Ranked variants of a nanobody against a Bacteroidota sorting domain protein

The target was a secretion system C-terminal sorting domain-containing protein from Bacteroidota.

Target sequence: MLASLSSVYAQNQTNNSQGEKGTLPVMFDSVRANVKNDLVQIGWCNLTEREVKYYMIERSANGTDFTPIYQQPPSRNLDDKASYTYIDSRPATGPNFYRIKVAITNGRMITSRILRAEMDFSNTGFTLYPNPVTGDECIISLASEWKGKYTLEVVNSSGLRIQQVMLSNQGNGISQAISLPAGTRPGIYVVRIKGGEYTASQLLVKK

Starting nanobody, numbered sequentially: EVQLVESGGGLVQAGGSLRLSCVASGIDISPDAIAWYRQPPGNERDWVATINREYINYADSVKGRFTVSRDNAKNTLYLQMNSLEPEDTATYYCWDGKKAIWGQGTLVTVSS

All structures and binding effects described here were predicted by a model, and none was observed experimentally.

The mutation p.Trp95Thr, in the binder's CDR3, ranked worse than the starting design, which remained the incumbent. Trp95 had hydrogen-bonded to the backbone of target Gln71 and rested against Gln71 and Pro73, whereas the mutant could not be placed reliably. Threonine was probably too short to reach these partners.

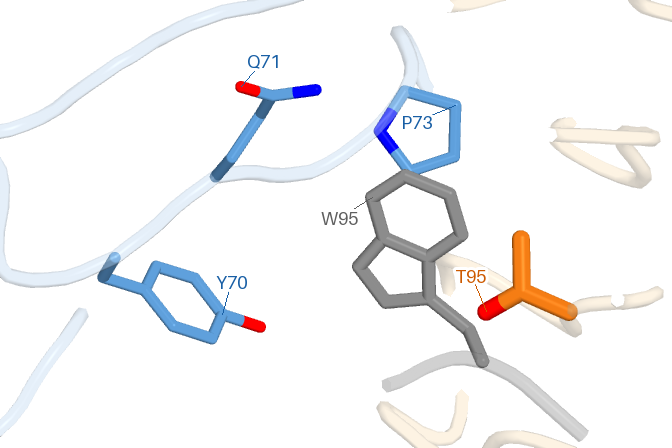
The p.Trp95Thr site, with the old side chain in gray, the new one in orange and target Tyr70, Gln71 and Pro73 in blue. In every panel, a dashed line is a polar contact in that particular model; the text goes by what most predictions agree on, which may be fewer bonds.

Predicted affinity fell with p.Gly97Arg, also in CDR3. Gly97 had shared a backbone-to-backbone hydrogen bond with target Gln71, and with arginine the binding mode became uncertain. So close an approach of the two main chains may have left little room for a large side chain.

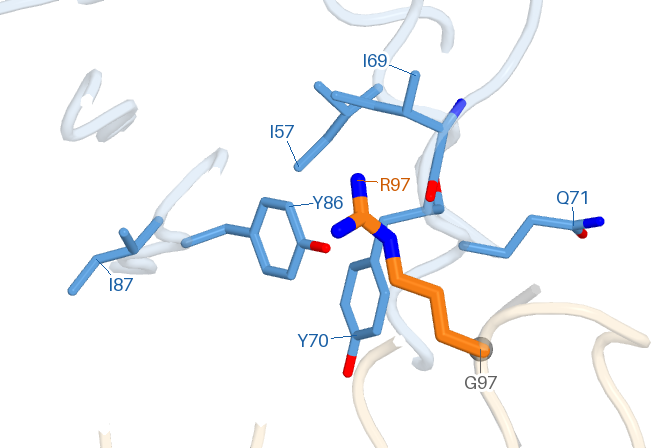
The p.Gly97Arg mutant overlaid on the incumbent's pose, with target Ile57, Ile69, Tyr70, Gln71, Tyr86 and Ile87.

In CDR1, p.Asp32Ser was computed to be unfavorable. The backbone of Asp32 had hydrogen-bonded to target Tyr86, but the mutant gave no dependable complex. Serine could in principle have made the same bond, so this contact did not explain the result.

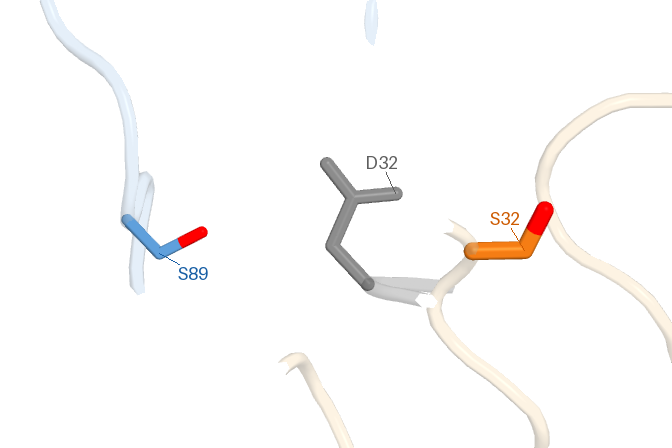
The p.Asp32Ser mutant overlaid on the incumbent's pose, with target Ser89.

The CDR2 mutant p.Tyr55Trp ranked lower than the incumbent. Tyr55 had lain against the nonpolar side chain of target Leu39, and the mutant's position on the target was unclear. Tryptophan preserved aromatic character, but its larger ring may have fitted poorly.

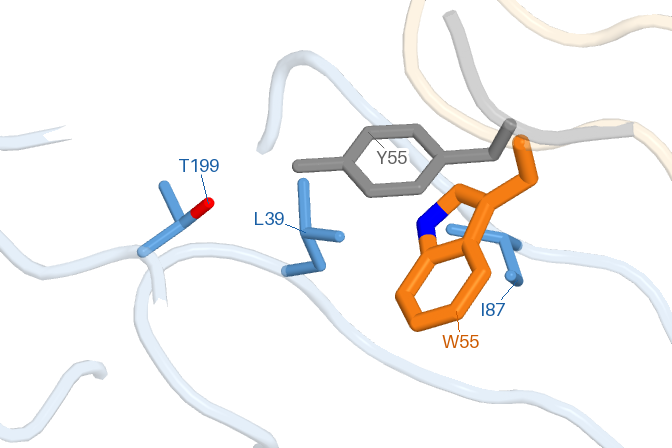
The p.Tyr55Trp mutant superimposed on the incumbent, with target Leu39, Ile87 and Thr199.

With p.Asp32Tyr in CDR1, the nanobody was less likely to bind, by the model. Its placement was too uncertain to show whether the backbone bond to target Tyr86 survived. A large replacement had now fared worse, as had a small one, so size offered no simple explanation.

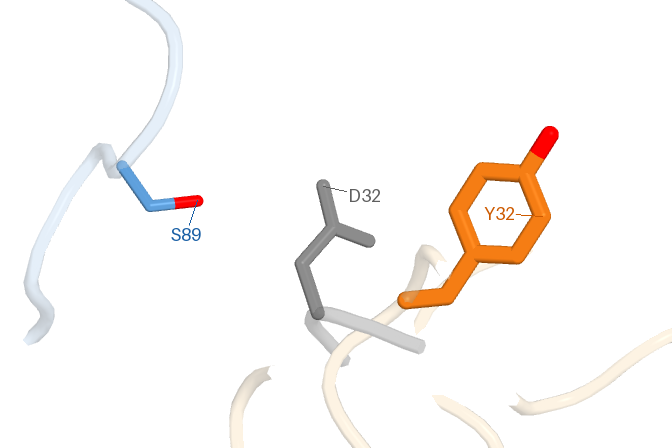
The p.Asp32Tyr mutant superimposed on the incumbent, with target Ser89.

The mutation p.Arg53Gly, in CDR2, ranked worse. Arg53 had sat near target Arg90, a potentially repulsive pairing of positive charges, yet removing its side chain left no well-defined complex. Glycine may have loosened the loop or sacrificed useful surface along with the charge.

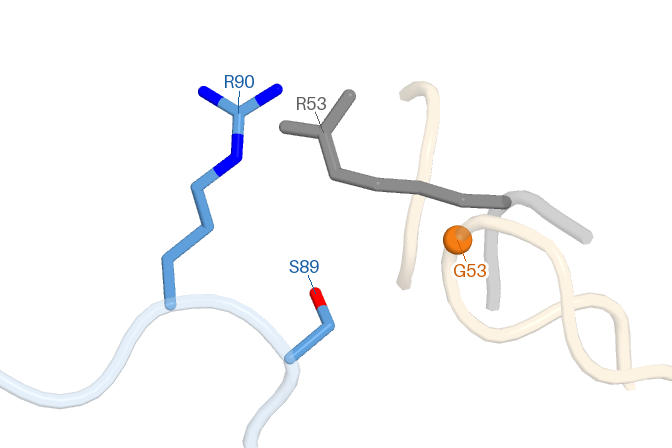
The p.Arg53Gly mutant overlaid on the incumbent's pose, with target Ser89 and Arg90.

For p.Tyr55Thr in CDR2, predicted affinity fell. The ring that had met target Leu39 was gone, and no trustworthy arrangement emerged in its absence. A short, polar side chain probably covered the leucine less well.

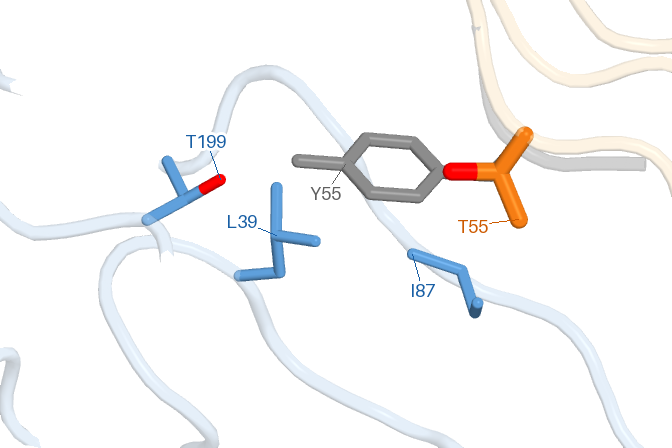
The p.Tyr55Thr mutant overlaid on the incumbent's pose, with target Leu39, Ile87 and Thr199.

Elsewhere in CDR2, p.Asn52Arg was computed to be unfavorable. Asn52 had formed hydrogen bonds with the backbone of target Ile87 and with target Ser89, while the contacts of arginine could not be assigned. A long, charged side chain may have been ill suited to a site occupied by a compact, neutral amide.

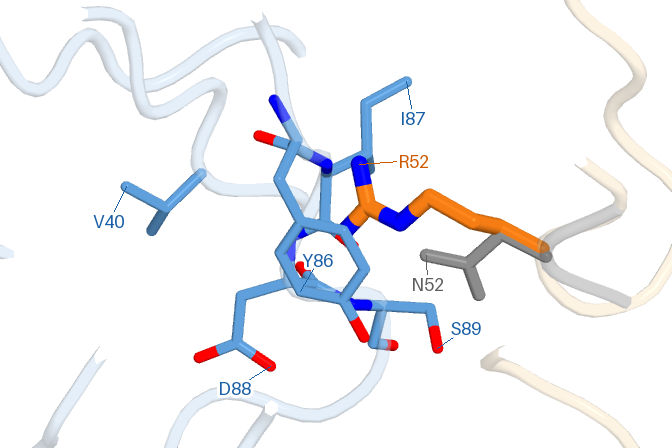
The p.Asn52Arg mutant superimposed on the incumbent, with target Val40, Tyr86, Ile87, Asp88 and Ser89.

The CDR1 mutant p.Asp32Asn ranked lower. Asparagine kept the shape of aspartate without its charge, but the model did not settle on a binding mode. The original bond to target Tyr86, made through the binder's backbone, again gave no clear reason for the loss.

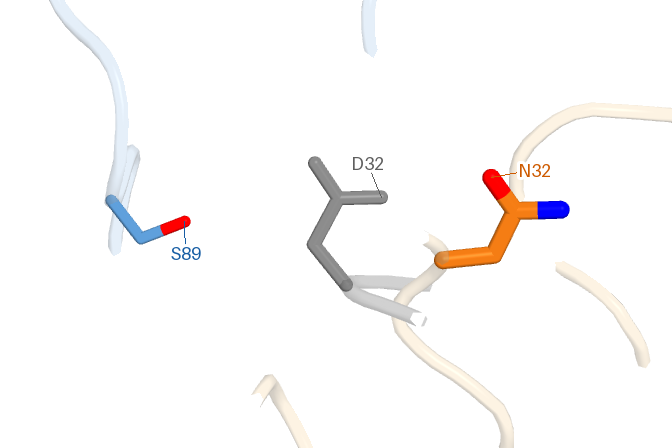
The p.Asp32Asn mutant overlaid on the incumbent's pose, with target Ser89.

By the model, p.Tyr55Arg in CDR2 made binding less likely. A flexible, charged side chain replaced the ring beside target Leu39, and the resulting complex was doubtful. Together with the tryptophan and threonine mutants, this suggested that the site preferred an aromatic ring of tyrosine's size.

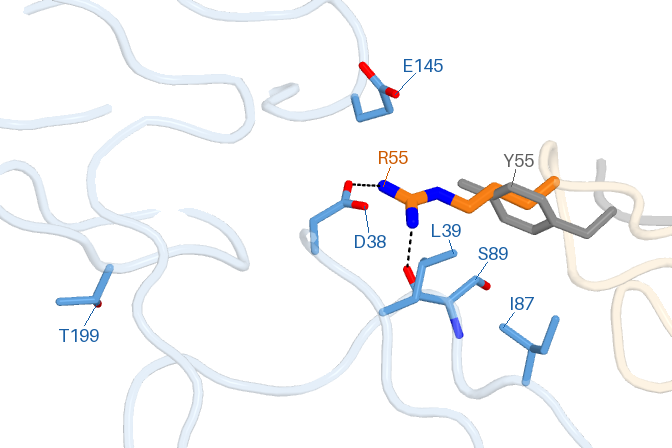
The p.Tyr55Arg site, with target Asp38, Leu39, Ile87, Ser89, Glu145 and Thr199.

In CDR3, p.Trp95Phe ranked worse than the incumbent, still the starting design. The mutant was not positioned with any certainty. Phenylalanine offered a smaller ring to target Gln71 and Pro73 and had no indole NH to donate to the Gln71 backbone, so aromaticity alone was apparently insufficient.

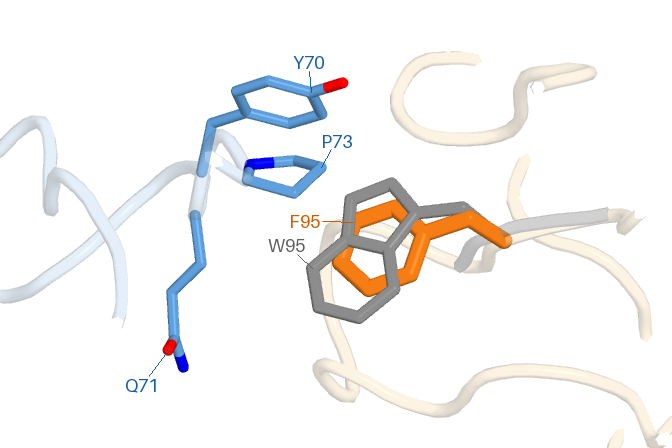
The p.Trp95Phe mutant superimposed on the incumbent, with target Tyr70, Gln71 and Pro73.

Predicted affinity rose with p.Asn52Gln in CDR2, and this mutant became the incumbent. Gln52 kept the hydrogen bond to the backbone of target Ile87, gave up the one to Ser89 and now also packed against Ile87. Its extra methylene plausibly added contact while preserving the neutral amide that arginine lacked. In the binder's framework, Tyr37 gained a hydrogen bond to the backbone of target Pro73, and Trp47 settled against target Ser75, with a hydrogen bond between their backbones. Binder Arg53 was also no longer close to the like charge of target Arg90. The benefit may therefore have come partly from an adjustment of the whole interface.

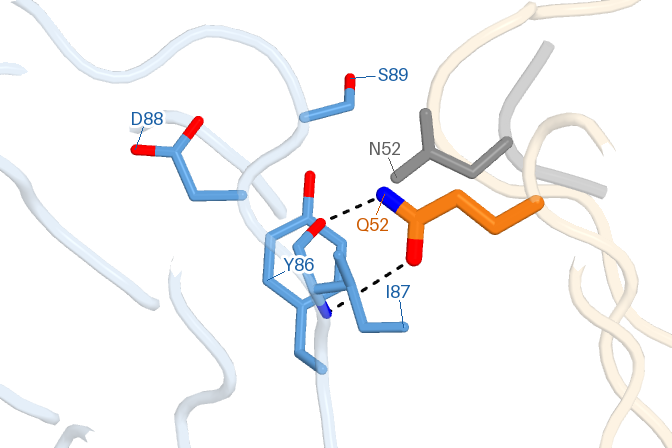
The p.Asn52Gln site, with target Tyr86, Ile87, Asp88 and Ser89.

On the Gln52 background, p.Asp32Asn ranked higher and was carried forward. Neither aspartate nor asparagine at this CDR1 position held a persistent contact with the target in this setting, and binder Arg53 lost its packing against target Ser89. These contacts did not explain the gain. Because the same mutation had ranked lower in the starting design, its effect appeared to depend on binder residue 52.

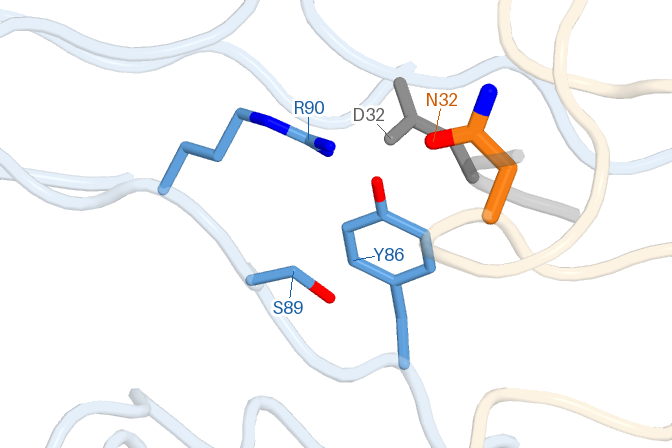
The p.Asp32Asn site, with target Tyr86, Ser89 and Arg90.

In the incumbent carrying Asn32 and Gln52, p.Trp95Thr ranked far worse and was not retained. Trp95 had still been bonded to the backbone of target Gln71 and in contact with Gln71 and Pro73, and without it no convincing complex was predicted. The changes in CDR1 and CDR2 evidently could not compensate for losing this CDR3 side chain.

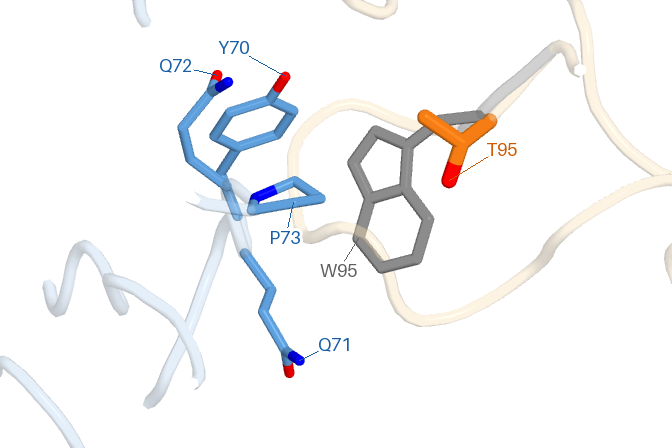
The p.Trp95Thr mutant overlaid on the incumbent's pose, with target Tyr70, Gln71, Gln72 and Pro73.

The CDR1 mutation p.Pro31Ile was computed to be favorable and joined Asn32 and Gln52 in the incumbent. Proline and isoleucine each only grazed target Ser89, so direct contact did not account for the improvement. Releasing proline's restraint on the backbone may have let the loop adopt a more suitable shape.

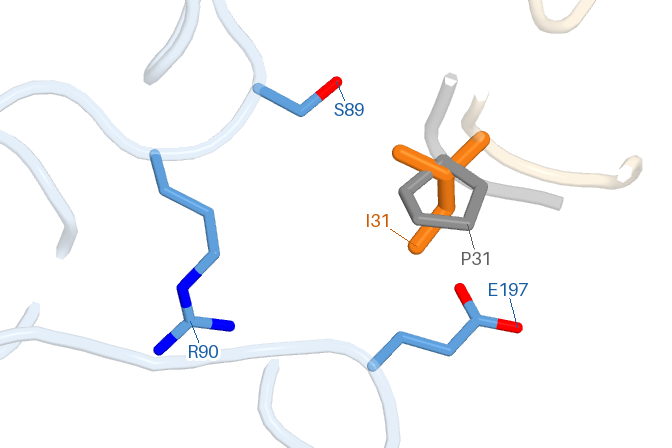
The p.Pro31Ile site, with target Ser89, Arg90 and Glu197.

The best design overall was p.Pro31Ile/p.Asp32Asn/p.Asn52Gln. It ranked far better than the starting design, and its interface was predicted with moderate confidence.

Final nanobody: EVQLVESGGGLVQAGGSLRLSCVASGIDISINAIAWYRQPPGNERDWVATIQREYINYADSVKGRFTVSRDNAKNTLYLQMNSLEPEDTATYYCWDGKKAIWGQGTLVTVSS

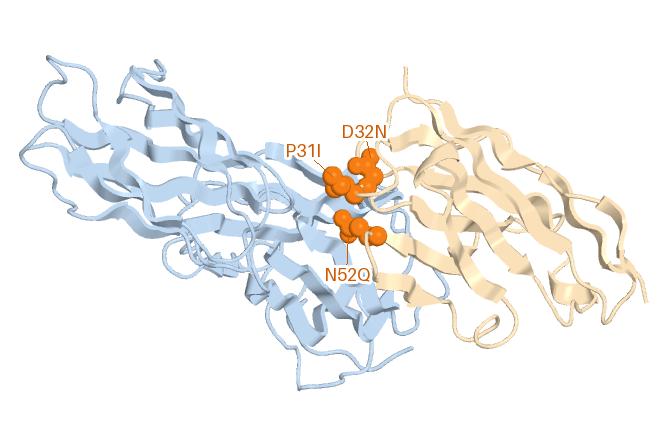
The whole final complex, with the target in pale blue, the binder in pale orange and the mutated side chains Ile31, Asn32 and Gln52 as orange spheres.

Overall, the predictions favored a binder that engaged two patches of the target, repeatedly through hydrogen bonds to its backbone. Along the strand and loop from target Tyr70 to Ser75, they favored tryptophan at binder position 95, offering a broad ring and a hydrogen-bond donor, and glycine at 97, pairing with the Gln71 backbone. Binder Tyr37 bonded to target Gln72 and Pro73, while binder Trp47, Trp102, Ala100 and Ala33 lay against target Ser75, Pro73, Gln71 and Tyr70, respectively. Alternatives to these supporting aromatic and small residues were not tested.

At the patch formed by target Leu39, Tyr86, Ile87 and Ser89, the predictions favored the neutral amide of glutamine at binder position 52, arginine at 53 and tyrosine at 55. In the final model, Gln52 contacted Tyr86 and Ile87 and bonded to the Ile87 backbone, Arg53 lay across Leu39 and Ile87 and bonded to Ser89, and Tyr55 rested on Ile87. In the binder's CDR1, Asn32 was favored only once Gln52 was present, and Ile31 was favored alongside both. The changes to avoid, by the model, were threonine or phenylalanine at 95, arginine at 52 or 97, glycine at 53, tryptophan, threonine or arginine at 55 and, at least in the starting design, serine or tyrosine at 32.